The target is alkaline shock family protein YloU from Micrococcales, possibly a single domain of it.

Target sequence (residues written without a prefix): MATTGKDPPLEVTEADTVAAAVLGCAGVARMHAGGIPPVATYLPGRRVAGVRLTDSAIEVAVVARPGVRVPTLDTEVRAALAPLARGRAVDVHVADIDMEG

Starting antibody Fv (heavy chain H:, light chain L:, each numbered sequentially): VH: QVQLVQSGAEVKKPGASVKVSCKASGYEVFLHKIQWVRQAPGQGLEWMGEIRPLTGTAEYTENFKDRVTMTRDTSTSTVYMELSSLRSEDTAVYYCARYENLNAGSYALAVWGQGTLVTVSS VL: DIQMTQSPSSLSASVGDRVTITCGASENIYKYLNWYQQKPGKAPKLLIYGASNLEDGVPSRFSGSGSGTDFTLTISSLQPEDFATYYCQNDYSPFTTFGQGTKVEIK

Predicted structure:
Amino acid sequence: MATTGKDPPLEVTEADTVAAAVLGCAGVARMHAGGIPPVATYLPGRRVAGVRLTDSAIEVAVVARPGVRVPTLDTEVRAALAPLARGRAVDVHVADIDMEG
Amino acid sequence: QVQLVQSGAEVKKPGASVKVSCKASGYEVFLHKIQWVRQAPGQGLEWMGEIRPLTGTAEYTENFKDRVTMTRDTSTSTVYMELSSLRSEDTAVYYCARYENLNAGSYALAVWGQGTLVTVSS
Amino acid sequence: DIQMTQSPSSLSASVGDRVTITCGASENIYKYLNWYQQKPGKAPKLLIYGASNLEDGVPSRFSGSGSGTDFTLTISSLQPEDFATYYCQNDYSPFTTFGQGTKVEIK
Repeated sequence: MATTGKDPPLEVTEADTVAAAVLGCAGVARMHAGGIPPVATYLPGRRVAGVRLTDSAIEVAVVARPGVRVPTLDTEVRAALAPLARGRAVDVHVADIDMEG
Repeated sequence: QVQLVQSGAEVKKPGASVKVSCKASGYEVFLHKIQWVRQAPGQGLEWMGEIRPLTGTAEYTENFKDRVTMTRDTSTSTVYMELSSLRSEDTAVYYCARYENLNAGSYALAVWGQGTLVTVSS
Repeated sequence: DIQMTQSPSSLSASVGDRVTITCGASENIYKYLNWYQQKPGKAPKLLIYGASNLEDGVPSRFSGSGSGTDFTLTISSLQPEDFATYYCQNDYSPFTTFGQGTKVEIK
């Protein structure tokens, strides 16, 4: 029987943790999947959209909900990522706004 | 399996405080906000506020901000809601729930604790 | 705060009936509206998120529609296990709000 809960990925990576923290921010509609070049973390058989990790930085790209003020969202995302930064810079890109469905 | 397990029922006198715990399992507690919702007997759902366990930052509705405190202990995967200066109208079932992004920018309370009955009587 | 108003407050229906519950928001909340079912003595259970998306494990007789300020939950063929109270929830504003609930009684 399949569980109805929200099970974590089989192998949770730092990129998955960063994405989940960002997705907890109310003004974030989703992680941004596009762009040239895309912000993403590539893993065996999958990718984490909107997250790029280097030795010096955590970079995230998001799609904002409509009507959200960008400076407010930026502050919330940075606050969400602060405990994960561990001395790295945090770069937040509001790359798009979710269109009204 | 993701679960939220709350502390047991409590009986309190007016003027006292109550602290309800909500223990998360099956996921890293700091990854999701926990929201608190209460329900008085025969009444609807009333949103009280939320905590981001990662930072300890909480937000409360105007009706509760002077009496409620939400805290967390990430080492035990537990969040807490404390309500002070209890009155008889605070008698209710108190729920914790995990706030989640589900699909296409939609968030919801998909995982709920079982509820904690708090009875305030003289 | 955004006010959420459900209609009706209660209804009685027979097994097999089509049931419609409405939820109105005092301001535009786009598609950010969820529906929950609650049975006596139990925690609420998520049914519909984002106005129209069915949560896993929820029977396909449940559906949601609407956007902006007017939303509808429909049960296409009411079953005995659908006796419950249904709540809509605004998820657009920083402070979420619930409708007052709709109690569905099976005749």

Nothing here is measured in a lab; all structures and binding effects are computational predictions.

Round 1 tries H: R to G at position 52, H: Y to F at position 99 and L: Y to S at position 30. H:R52 hydrogen-bonds to the backbone of A21 and G24 and forms a salt bridge with E76, L:Y30 rests on P66, and H:Y99 has no steady contact. Here is the call: predicted binding is down. The pose changes, H:G52 holds nothing, and H:F99 and L:S30 only graze the target. Removing two large contacting side chains is the likely cost.

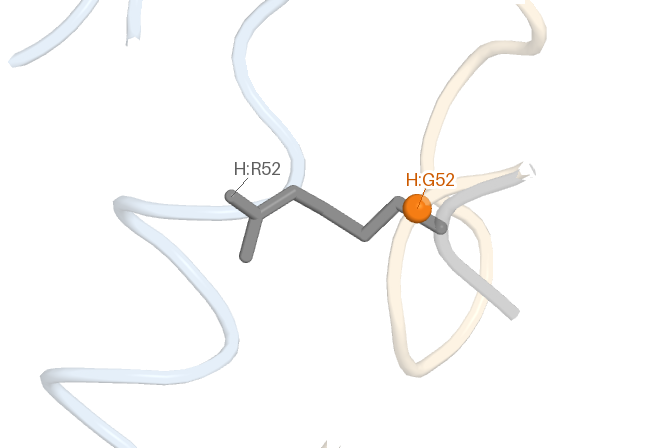
H: R to G at position 52, with the old binder laid onto the new pose and no target residue near enough to draw; close-ups show old side chains gray, new ones orange and target residues blue. These views use one predicted model apiece and draw its polar contacts as dashes; the text counts only contacts that most of the models share.

Round 2 combines H: K to S at position 33, H: A to V at position 104, L: Y to R at position 30 and L: E to R at position 55. H:K33 lies against G24 and L:Y30 against P66, while the others touch little or nothing. Our calculations indicate that this set strongly disfavors complex formation. No reliable pose emerges, so there are no new contacts to explain the drop.

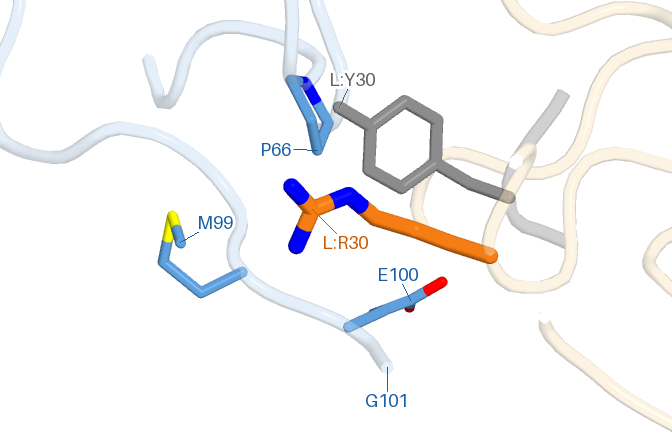
L: Y to R at position 30, with target P66, M99, E100 and G101.

Round 3 makes H: G to S at position 26, H: K to H at position 33, H: L to F at position 102 and H: G to L at position 105. Besides the H:K33 contact with G24, this involves H:G105, whose backbone hydrogen-bonds to A29 and R65. Relative to the incumbent, still the starting design, predicted binding deteriorates sharply. The pose is uncertain, but a backbone this close to the target may leave little room for leucine.

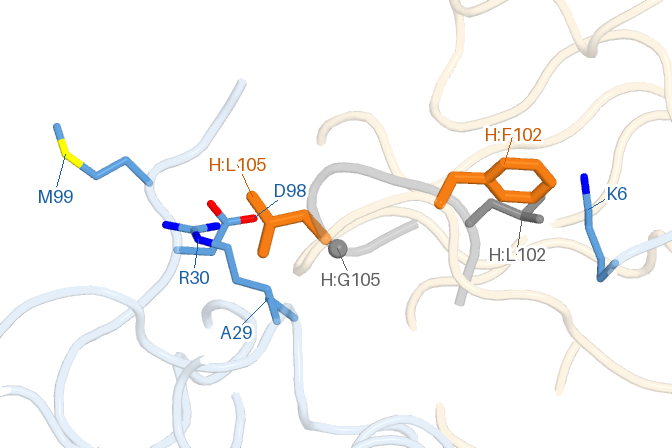
H: G to L at position 105 and H: L to F at position 102, laid onto the earlier pose near target A29, R30 and D98.

Round 4 takes H: G to T at position 26, H: G to S at position 105 and L: Y to H at position 30. The latter two positions meet A29, R65 and P66. The call is that predicted binding is far down, with no dependable pose. Even serine may disturb the turn at H:105, though the other edits could equally be responsible.

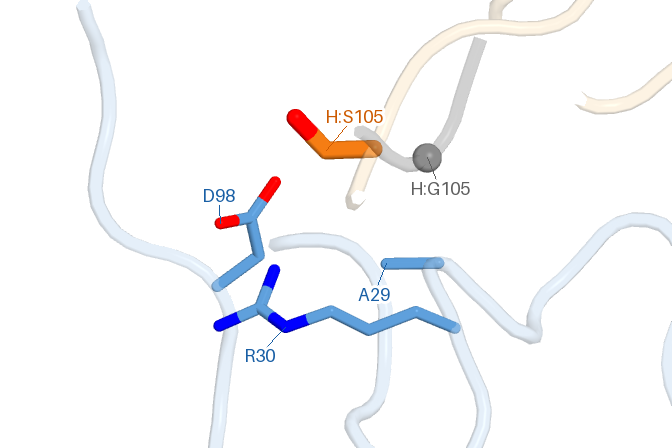
H: G to S at position 105, with target A29, R30 and D98.

Round 5 brings H: G to S at position 26, H: E to L at position 100, L: Y to W at position 30 and L: Y to W at position 92. Only the tyrosines touch the target, L:Y30 packing on P66 and L:Y92 bonding to its backbone. The calculations weigh heavily against complex formation. Two tryptophans might crowd this loop, but without a trustworthy pose that is a guess.

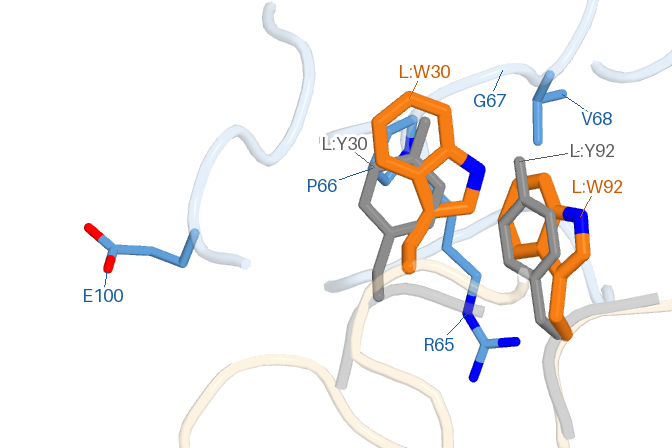
L: Y to W at positions 30 and 92, with target R65, P66, G67 and V68.

Round 6 tests H: F to L at position 30, H: L to G at position 31, H: N to F at position 101 and H: S to Y at position 106. In that order, the old residues pack on T17, pack on A20, bond to the A29 backbone and brush R65. Against the incumbent, modelled binding deteriorates greatly, and the pose is unresolved. One possible cost is that phenylalanine cannot replace the asparagine's hydrogen bond.

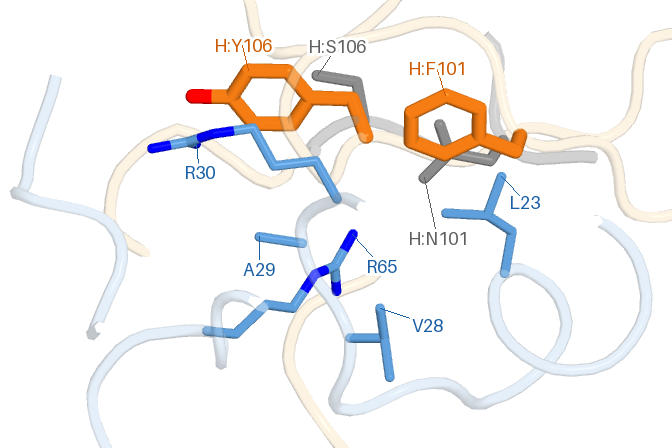
H: N to F at position 101 and H: S to Y at position 106, laid onto the earlier pose near target A29, R30 and R65.

Round 7 has H: F to I at position 30, H: L to W at position 31, L: Y to F at position 30 and L: Y to L at position 32. The heavy pair sits on T17 and A20. Both tyrosines cover P66, and L:Y32 also packs on R65 and bonds to D98. The call here: predicted binding is way down. Two contact patches change at once and no pose is convincing, so the cause stays open.

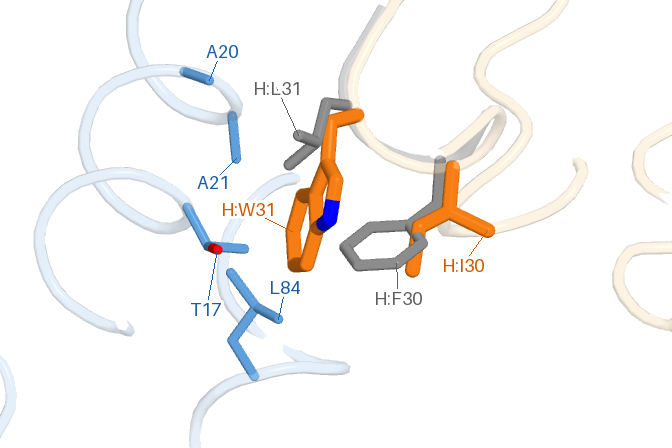
H: L to W at position 31 and H: F to I at position 30, laid onto the earlier pose near target T17, A20, A21 and L84.

Round 8 applies H: R to D at position 98, H: A to W at position 110, L: K to H at position 31 and L: E to Q at position 55. Only L:K31 engages the target, through a salt bridge with D98. Our calculations find complex formation strongly disfavored, with no credible pose. The heavy edits, a charge reversal and added bulk at the base of CDR-H3, could be distorting that loop.

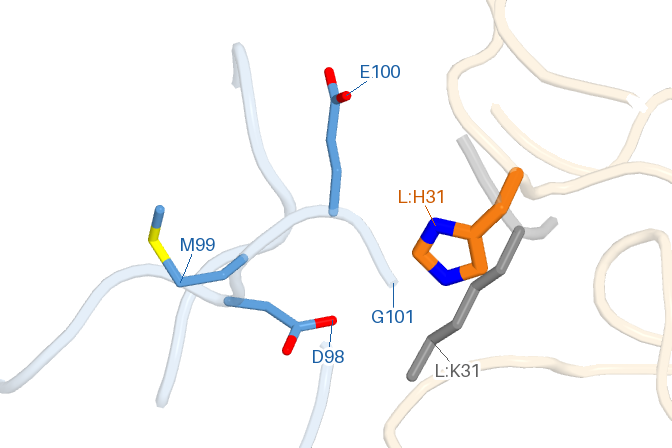
L: K to H at position 31, with target D98, M99, E100 and G101.

Round 9 makes H: L to V at position 54, H: T to I at position 55 and H: N to K at position 101. The old residues touch A21, P83 and the A29 backbone, respectively. Relative to the incumbent, predicted binding improves, and all three edits carry forward. In a shifted pose, H:V54 packs on T17, A20 and A21, H:I55 on A80 and L84, and H:K101 on R30. Branched hydrophobic side chains plausibly suit these alanine-rich helices, enough to offset lost backbone bonds to G24 and V28.

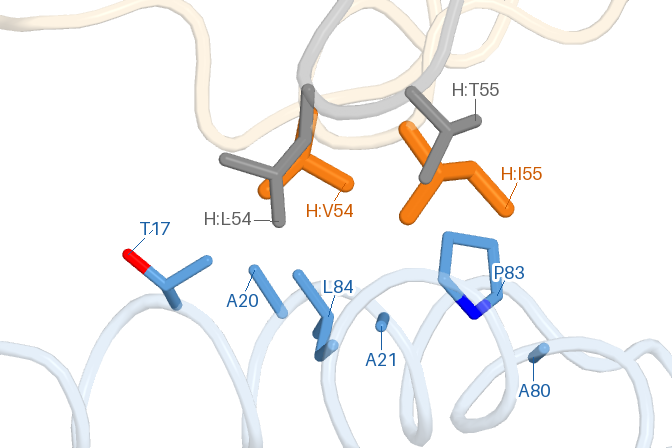
H: L to V at position 54 and H: T to I at position 55, with the old binder laid onto the new pose beside target T17, A20, A21, A80, P83 and L84.

Round 10 tries H: F to I at position 30, H: R to L at position 52, H: L to R at position 102 and L: K to S at position 31. H:R52 now bonds to the A21 backbone and packs on G24, L:K31 pairs with D98 and touches E100, and the other two have no steady contact. Here is the call: predicted binding is up, making this the incumbent. H:L52 still covers G24, H:I30 lightly meets V12, T17 and A20, and H:I55 adds P83. H:R102 stays free and L:S31 gives up the salt bridge. Nonpolar packing on the helices may matter more than the polar bonds lost. The H:I30 edit also appeared in round 7, so a failed set does not condemn every member.

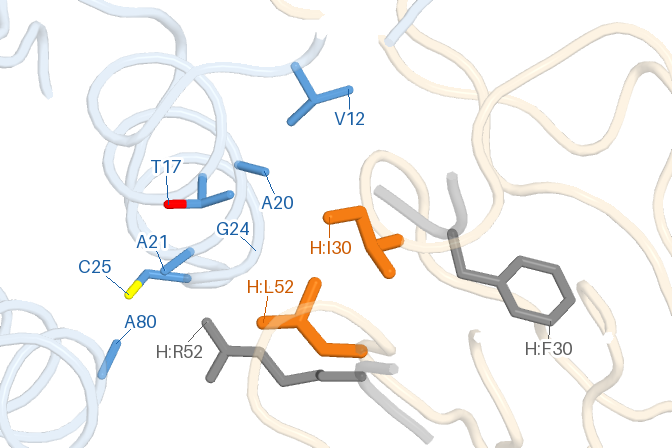
H: R to L at position 52 and H: F to I at position 30, with target V12, T17, A20, A21 and G24.

Round 11 combines H: E to A at position 28, H: Y to A at position 99, H: N to E at position 103 and L: Y to F at position 32. H:E28 rests on V12, H:Y99 grazes R65, H:N103 is free, and L:Y32 packs on R65, P66 and G101. Our calculations indicate that the set favors complex formation, so it becomes the incumbent. L:F32 keeps R65 and P66 without a hydroxyl, the H:E103 backbone bonds to R30, and the alanines touch little or nothing. As the pose shifts, H:I30 settles on V12 and H:K101 reaches the L23 backbone, while H:G105 loses its bond to R65. The gain may come from this reseating.

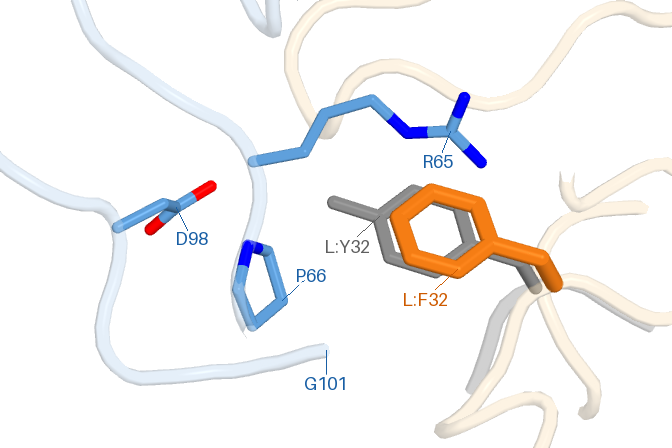
L: Y to F at position 32, with target R65, P66, D98 and G101.

Round 12 takes H: G to R at position 105, L: F to I at position 32 and L: S to G at position 93. H:G105 skims V28, A29 and R65, L:F32 covers R65 and P66, and L:S93 touches A26. Compared with the incumbent, predicted binding deteriorates. H:R105 gains a salt bridge with D98 and L:I32 keeps the same partners, but L:G93 lets go of A26 and the H:E103 bond to R30 disappears. The new charge pair apparently does not cover those losses.

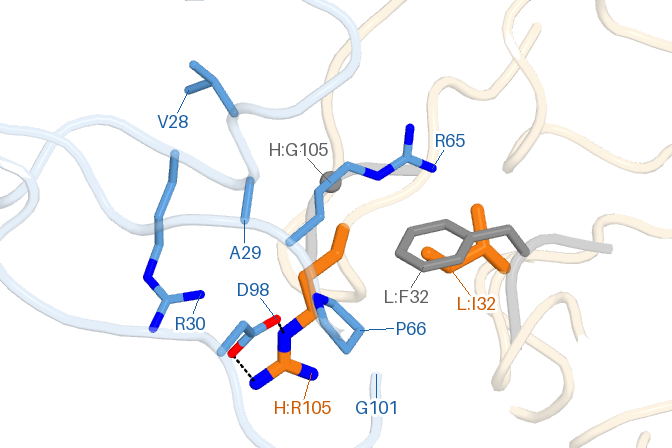
H: G to R at position 105 and L: F to I at position 32, with target A29, R30, R65, P66 and D98.

Round 13 tests H: L to F at position 52, H: Y to L at position 107, L: Y to P at position 30 and L: F to R at position 32. H:L52 packs on G24, H:Y107 bonds to the backbone of L23 and G24, and the light-chain rings flank P66. The call: predicted binding is far down. H:F52 spreads over A20, A21 and G24, but H:L107 and L:P30 lose contact and L:R32 sits beside the like-charged R65. Lost anchors and repulsion probably outweigh the extra packing.

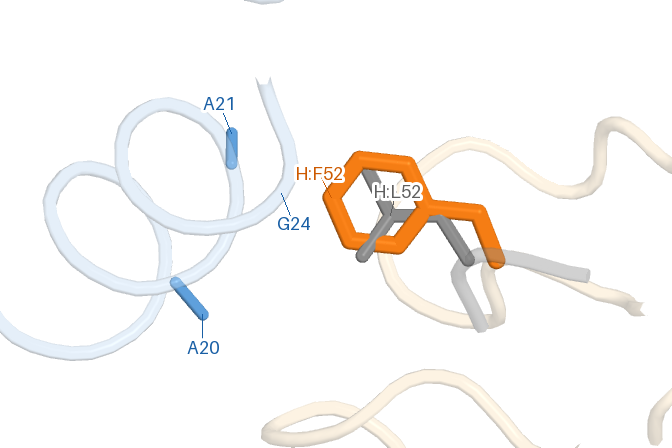
H: L to F at position 52, with target A20, A21 and G24.

Round 14 brings H: Y to F at position 27, H: L to M at position 52, H: K to N at position 101 and L: Y to L at position 30. H:Y27 is free, H:L52 covers G24, H:K101 bonds to the backbone of L23, C25 and V28, and L:Y30 spans P66 and G67. The calculations come out strongly against complex formation. H:M52 keeps G24, but H:N101 retains only V28 and L:L30 only P66, and bonds from H:E103, H:Y107 and L:Y92 are lost too. Asparagine is likely too short to reach the carbonyls that lysine gathers.

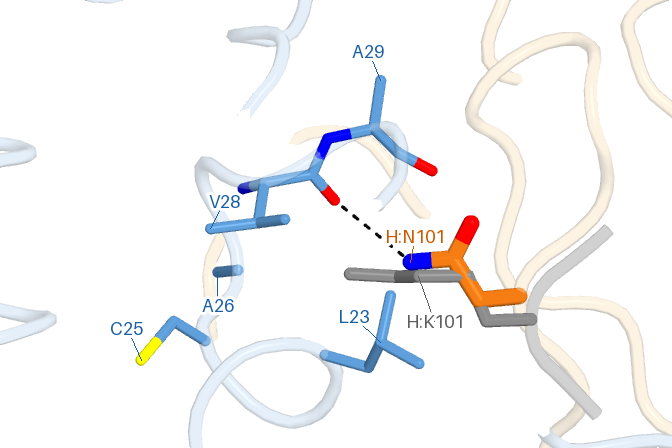
H: K to N at position 101, with target L23, C25, A26, V28 and A29.

Round 15 makes H: A to V at position 28, H: R to W at position 102 and H: Y to W at position 107. The first two barely reach V12 and A29, while H:Y107 bonds to L23 and G24. Relative to the incumbent, modelled binding deteriorates. The pose shifts, with H:V28 meeting P8, H:W102 grazing L23 and H:W107 packing on G24 without the tyrosine's bonds. H:L52 leaves G24 and H:K101 loses C25, which suggests that the added bulk displaces useful contacts.

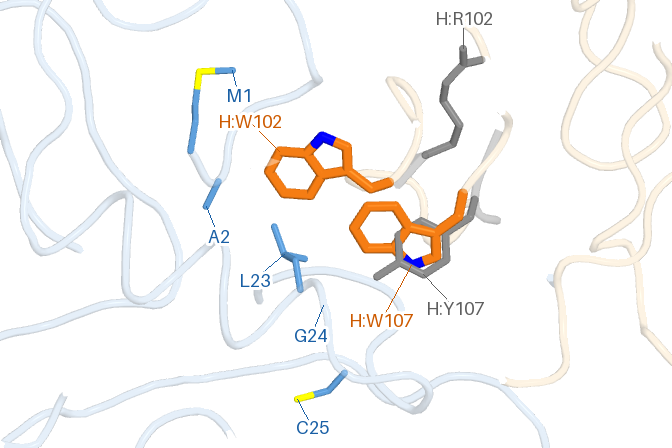
H: Y to W at position 107 and H: R to W at position 102, with target L23, G24 and C25.

The best design overall is the one from round 11, carrying the edits of rounds 9, 10 and 11. It has a confidently modelled interface and is predicted to bind far better than the start.

Final sequence: VH: QVQLVQSGAEVKKPGASVKVSCKASGYAVILHKIQWVRQAPGQGLEWMGEILPVIGTAEYTENFKDRVTMTRDTSTSTVYMELSSLRSEDTAVYYCARAEKREAGSYALAVWGQGTLVTVSS VL: DIQMTQSPSSLSASVGDRVTITCGASENIYSFLNWYQQKPGKAPKLLIYGASNLEDGVPSRFSGSGSGTDFTLTISSLQPEDFATYYCQNDYSPFTTFGQGTKVEIK

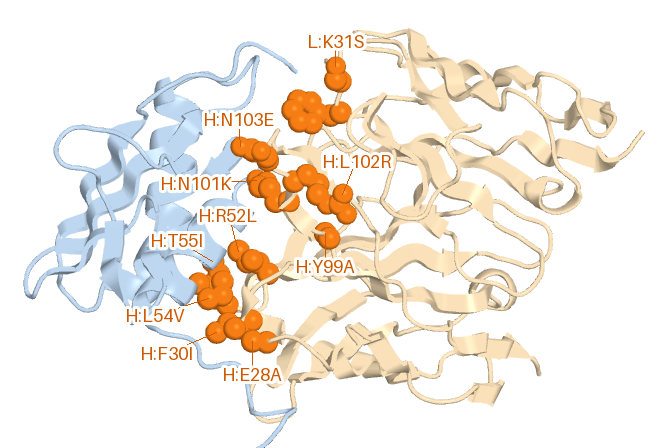
The final complex, with the target pale blue, the binder pale orange and side chains that differ from the start as orange spheres.

So what does this target want? Every edit came in a group, so single positions are inferences. The predictions favor medium-sized aliphatic side chains on its nonpolar surface: H:I30 on V12, H:L52 on G24, H:V54 on T17, A20 and A21, and H:I55 on A80, P83 and L84. For the exposed backbone from L23 to V28 they favor long hydrogen-bond donors, namely H:K33, H:K101 and H:Y107, with the H:E103 backbone holding R30 nearby. Around R65 and P66 they favor the aromatic rings of L:Y30, L:F32 and L:Y92, supported by the L:D91 backbone on R65 and small serines at L:31 and L:93 against G101 and A26.

The predictions argue against shortening the donors, putting positive charge beside R65, or replacing L:Y30, H:G105 or H:Y107, since every set that does so fares worse. Tryptophan never appears in an improved design, and a salt bridge to D98 looks dispensable.